Reshaping a nanobody against an acyl-CoA thioester hydrolase

A tryptophan lies among the strands of a Pseudomonadota acyl-CoA thioester hydrolase, near a loop rich in arginine and glutamate. This surface is the target of a 117-residue nanobody. All structures and binding effects here are computed predictions, not experimental measurements.

Target sequence: MSETTAPAAPTEPRGDLCIRTLAMPADTNANGDIFGGWLLSQMDVGGGVFAAKVAKSRTVTVAIEAMNFRKAVYVGDLVSVYAHLVRIGRTSMTVRLEAWVVRRREEQPILVTDGNFTYVSIDDDGRPQPIKRDGAITT

Starting nanobody: QVQLVESGGGLVQPGGSLRLSCAASRSLSDFLLVGWYRQAPGKERESVASHLLGDGIDYADSVKGRFTISRDNAKNTVYLQMNSLKPEDTAVYYCTTIGLERLKRSWGQGTQVTVSS

Numbering runs sequentially along each chain, without an antibody scheme. Each mutant is made from and compared with the reference, the best design so far.

Bottom line on S50Y: far poorer predicted binding. In CDR2, the second binding loop, S50 hydrogen-bonds to target R104. The mutant cannot be placed reliably on the target, perhaps because the ring needs more room than serine.

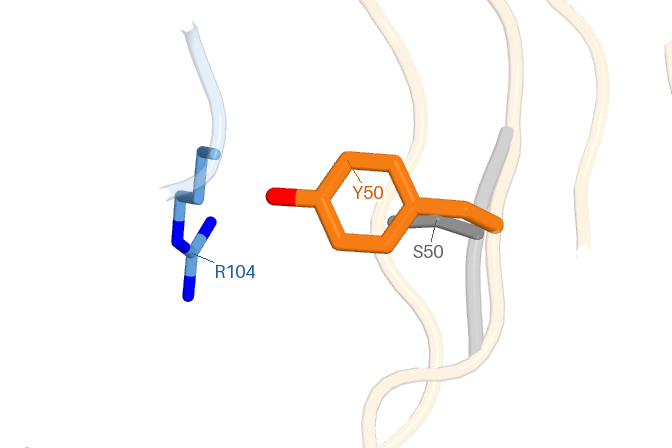
S50Y beside target R104, with the old side chain gray, the new one orange and the target blue. In every panel, a dashed line is a polar contact in that particular model; a bond that most other predictions lack is treated as absent in the text.

For Y59Q in CDR2 together with L100E in CDR3, the direction of predicted binding is upward. Both positions keep their backbone hydrogen bonds, to target R105 and R20 respectively. Glutamate gives up leucine's packing against R20 but may complement its charge. Elsewhere, binder S47 meets target R105, while binder L32 leaves target V102 and binder S50 loses its bonds to target R104. Neither change can be credited alone, and both enter the reference.

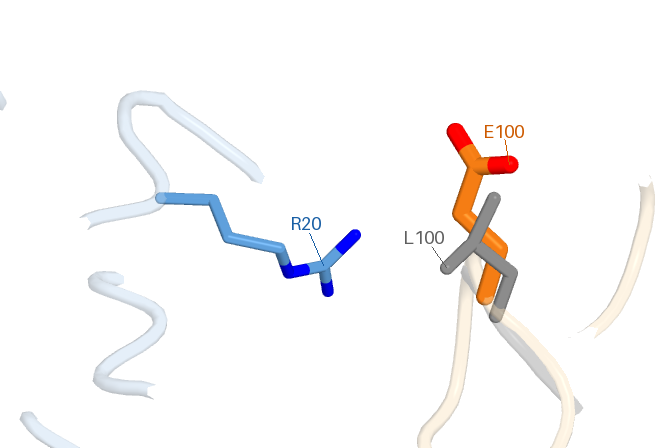
L100E beside target R20.

Introducing R105Y into the binder greatly decreases its predicted affinity. This CDR3 arginine hydrogen-bonds to the backbone of target E106 and E107 and rests against E107. Tyrosine lacks its positive charge and array of donors, which may explain why no dependable bound arrangement emerges.

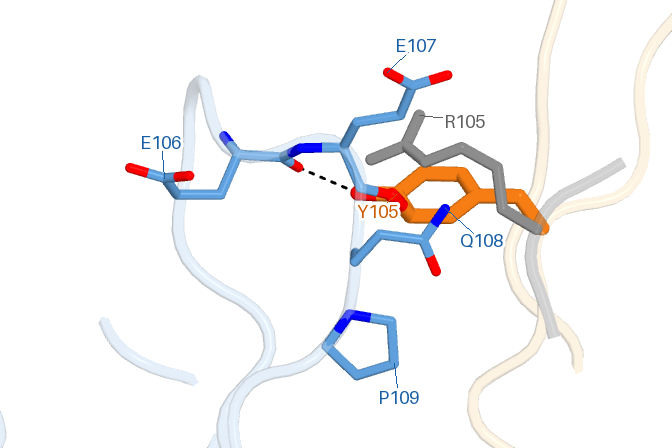
R105Y with target E106 through P109.

The verdict on L32E is much weaker predicted binding. In the reference, this CDR1 leucine lies against target R20 and L78, whereas the mutant's placement is uncertain. A carboxylate probably suits the nonpolar L78 poorly, even with an arginine nearby.

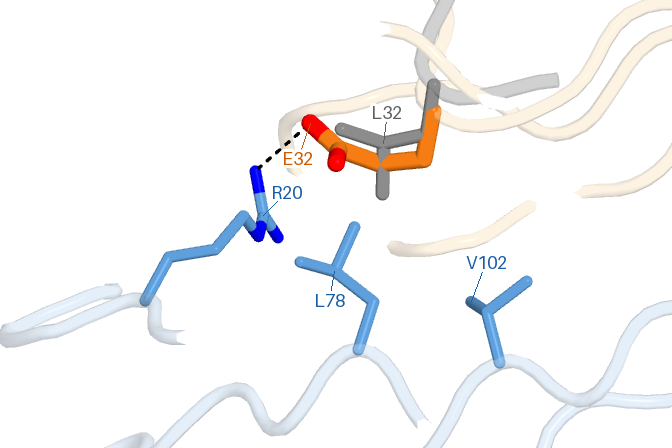
L32E with target R20, L78 and V102.

With D55N, predicted binding moves upward. The CDR2 aspartate touches target L22 and forms a salt bridge with target R104. Asparagine gives up the bridge but keeps L22, meets target G76 and hydrogen-bonds to its backbone, while binder L52 gains contact with target V102. An amide can donate a hydrogen bond where a carboxylate cannot, a plausible source of the gain. N55 is carried forward.

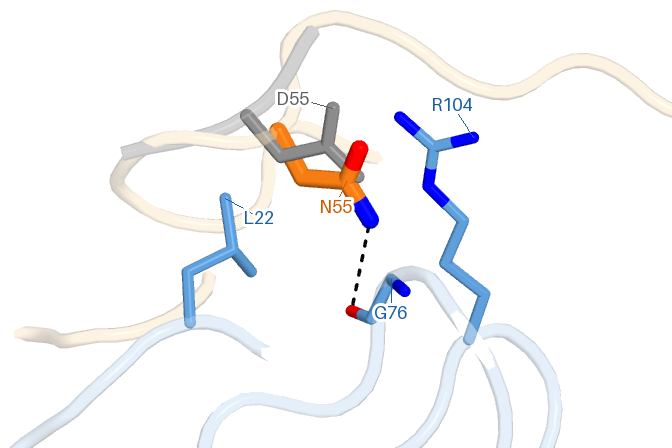
D55N with target L22, G76 and R104.

Introducing R105Y into this new reference sharply lowers predicted affinity. The arginine still holds the backbone of target E106 and E107, and without it the complex is again poorly defined.

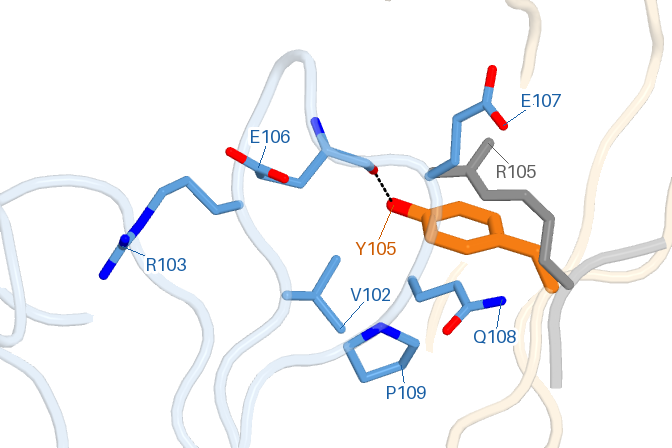
R105Y with target V102, R103 and E106 through P109.

Bottom line on L103I: much poorer predicted binding. This CDR3 leucine nestles among target P13, Y82, W100, V102 and P109, a hydrophobic patch that includes the site's tryptophan. Isoleucine loses Y82 and keeps the rest. The side chains are isomers, so the penalty suggests that shape matters here as well as hydrophobicity.

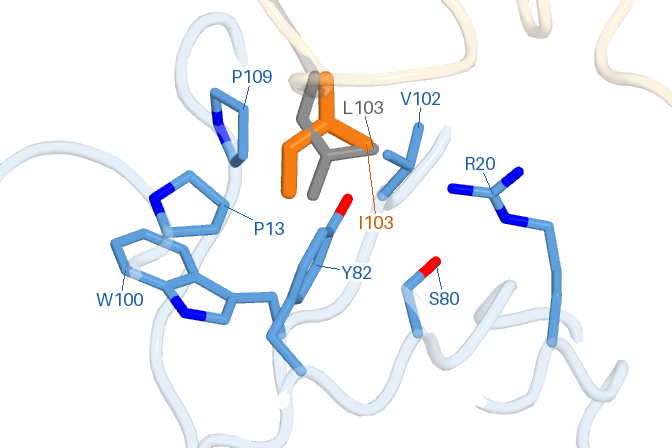
L103I among target P13, Y82, W100, V102 and P109.

For L53Y, predicted binding shows little movement either way, and the reference keeps leucine. Both side chains only graze target L78 from CDR2, so the larger ring seems to find nothing more to grip.

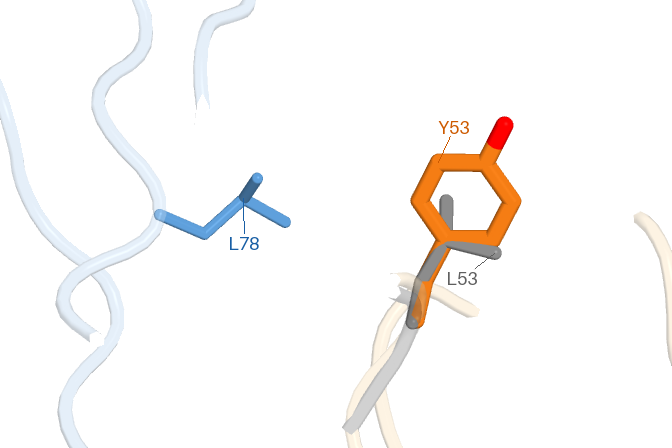
L53Y beside target L78.

Introducing R102K leaves predicted affinity about the same, and arginine stays. In CDR3, lysine preserves the hydrogen bonds to the backbone of target P13 and G15 but loses the packing against target Y82. That packing appears dispensable while a long, positive donor reaches the loop.

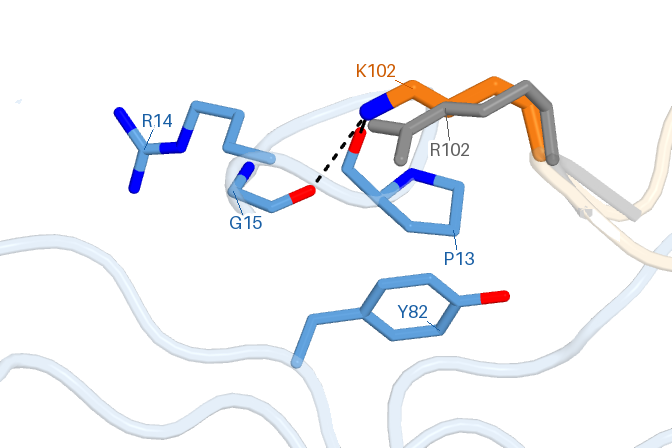
R102K with target P13, R14, G15 and Y82.

The verdict on E100D is essentially unaffected predicted binding, so glutamate remains. Either residue bonds to target R20 through the backbone, an interaction that need not depend on side-chain length.

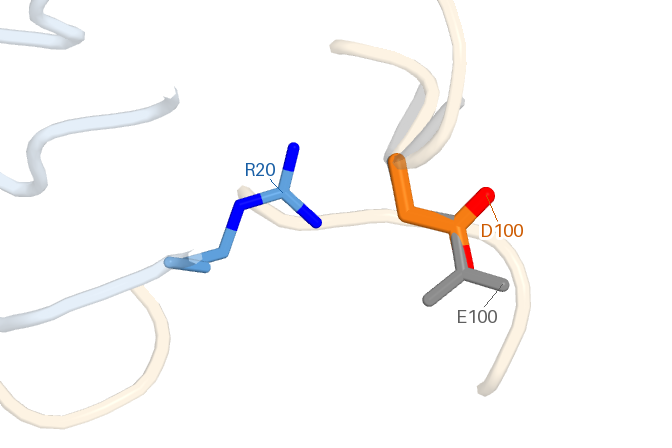
E100D beside target R20.

With L103G, predicted binding heads steeply downward. Glycine removes the side chain that fills the patch around target W100, and no trustworthy placement results. Lost packing and a more flexible CDR3 may both contribute.

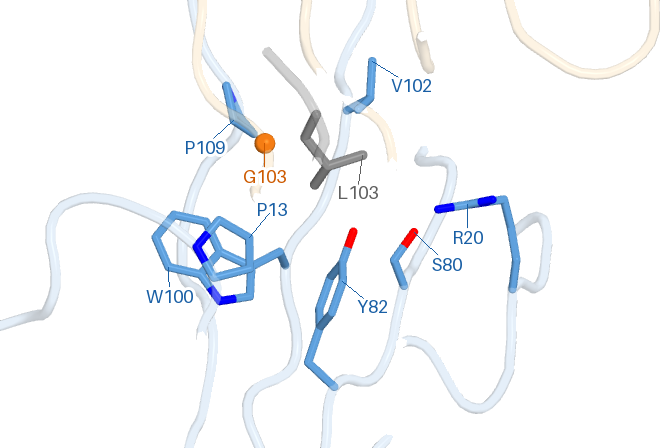
L103G among target P13, Y82, W100, V102 and P109.

Introducing R102H decreases predicted affinity. Histidine merely brushes target E12, P13 and Y82, and the bonds to the P13 and G15 backbone disappear, although binder L52 gains contact with target L78. Since lysine is tolerated, histidine probably lacks the necessary reach or charge.

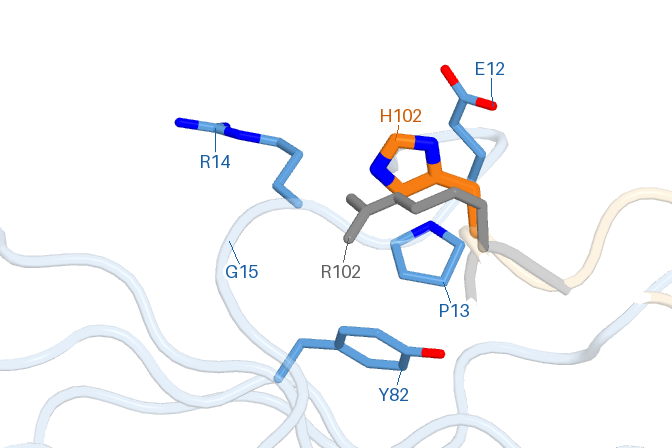
R102H with target E12 through G15 and Y82.

Bottom line on L32V: improved predicted binding, and valine joins the reference. It retains leucine's contacts with target R20 and L78, while binder L52 also settles against L78. A smaller nonpolar residue may let the loops fit better, but the contacts do not fully explain the gain, since the same L52 contact appears with R102H.

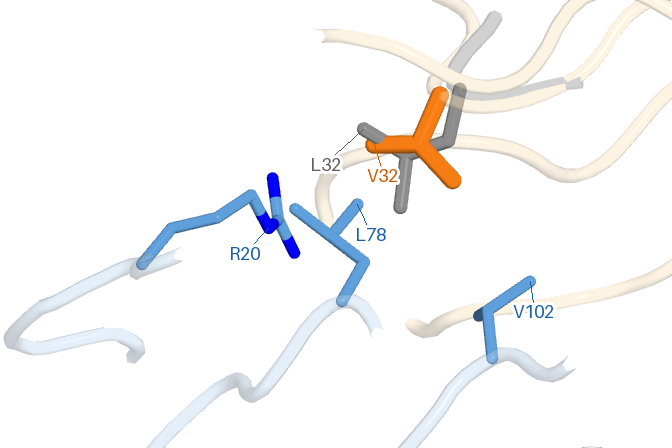
L32V with target R20, L78 and V102.

For R105Y on the valine-bearing reference, the direction of predicted binding is sharply downward. Arginine's bonds to the backbone of target E106 and E107 again give way to an uncertain complex, so V32 does not appear to compensate.

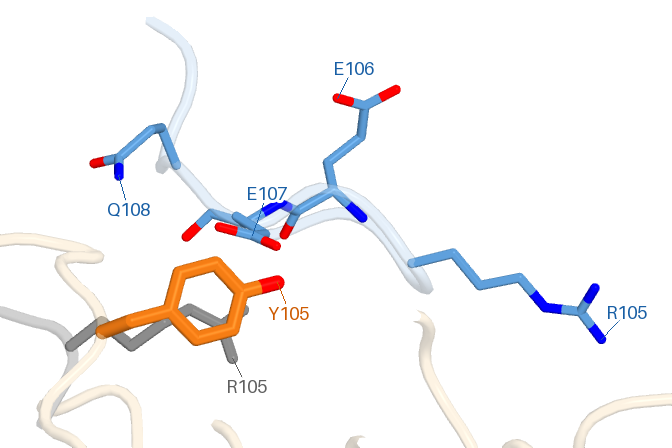
R105Y laid onto the earlier design's pose, with target R105 through Q108.

Introducing N55D and R105Y together greatly decreases predicted affinity. In the reference, N55 touches target L22, G76 and R104, with hydrogen bonds to G76 and R104, while binder R105 holds the target's acidic stretch. The mutant has no reliable placement. R105Y alone is already very costly, so the share due to N55D is unknown.

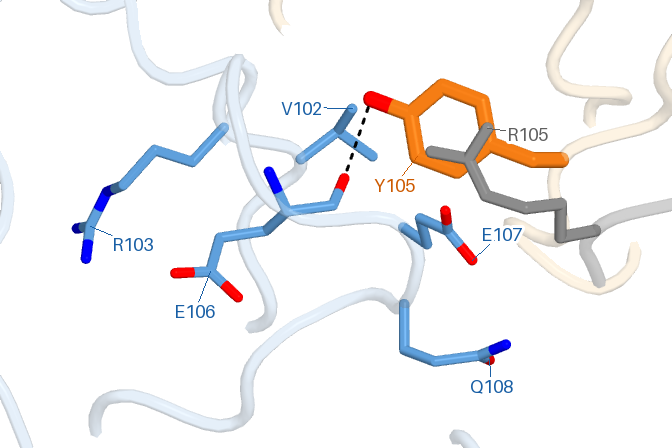
R105Y in the double mutant, with target V102, R103 and E106 through Q108.

The best design carries L32V, D55N, Y59Q and L100E. Its interface is modelled with confidence, and its predicted binding is far better than that of the starting nanobody.

Final sequence: QVQLVESGGGLVQPGGSLRLSCAASRSLSDFVLVGWYRQAPGKERESVASHLLGNGIDQADSVKGRFTISRDNAKNTVYLQMNSLKPEDTAVYYCTTIGEERLKRSWGQGTQVTVSS

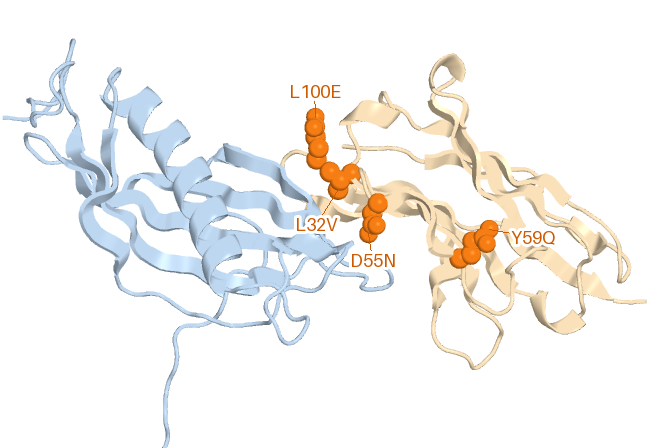
The whole final complex, with the target pale blue, the binder pale orange and the changed side chains as orange spheres.

The predictions favor a hydrophobic anchor flanked by hydrogen bonds to the target's backbone. In CDR3, that means leucine at 103 against the patch around target W100, arginine at 105 for the backbone of target E106 and E107, and arginine or lysine at 102 for that of target P13 and G15. They also favor a small nonpolar valine at binder position 32, asparagine at 55 beside target G76, and Q59 paired with E100 or D100. Binder position 53 accepts leucine or tyrosine. Salt bridges from binder R45 to target E107 and from binder D58 to target R105 persist in the model, though no mutant tests them.

On the binder, the predictions argue against tyrosine at 50 or 105, glutamate at 32, histidine at 102, and either removing or reshaping the leucine at 103.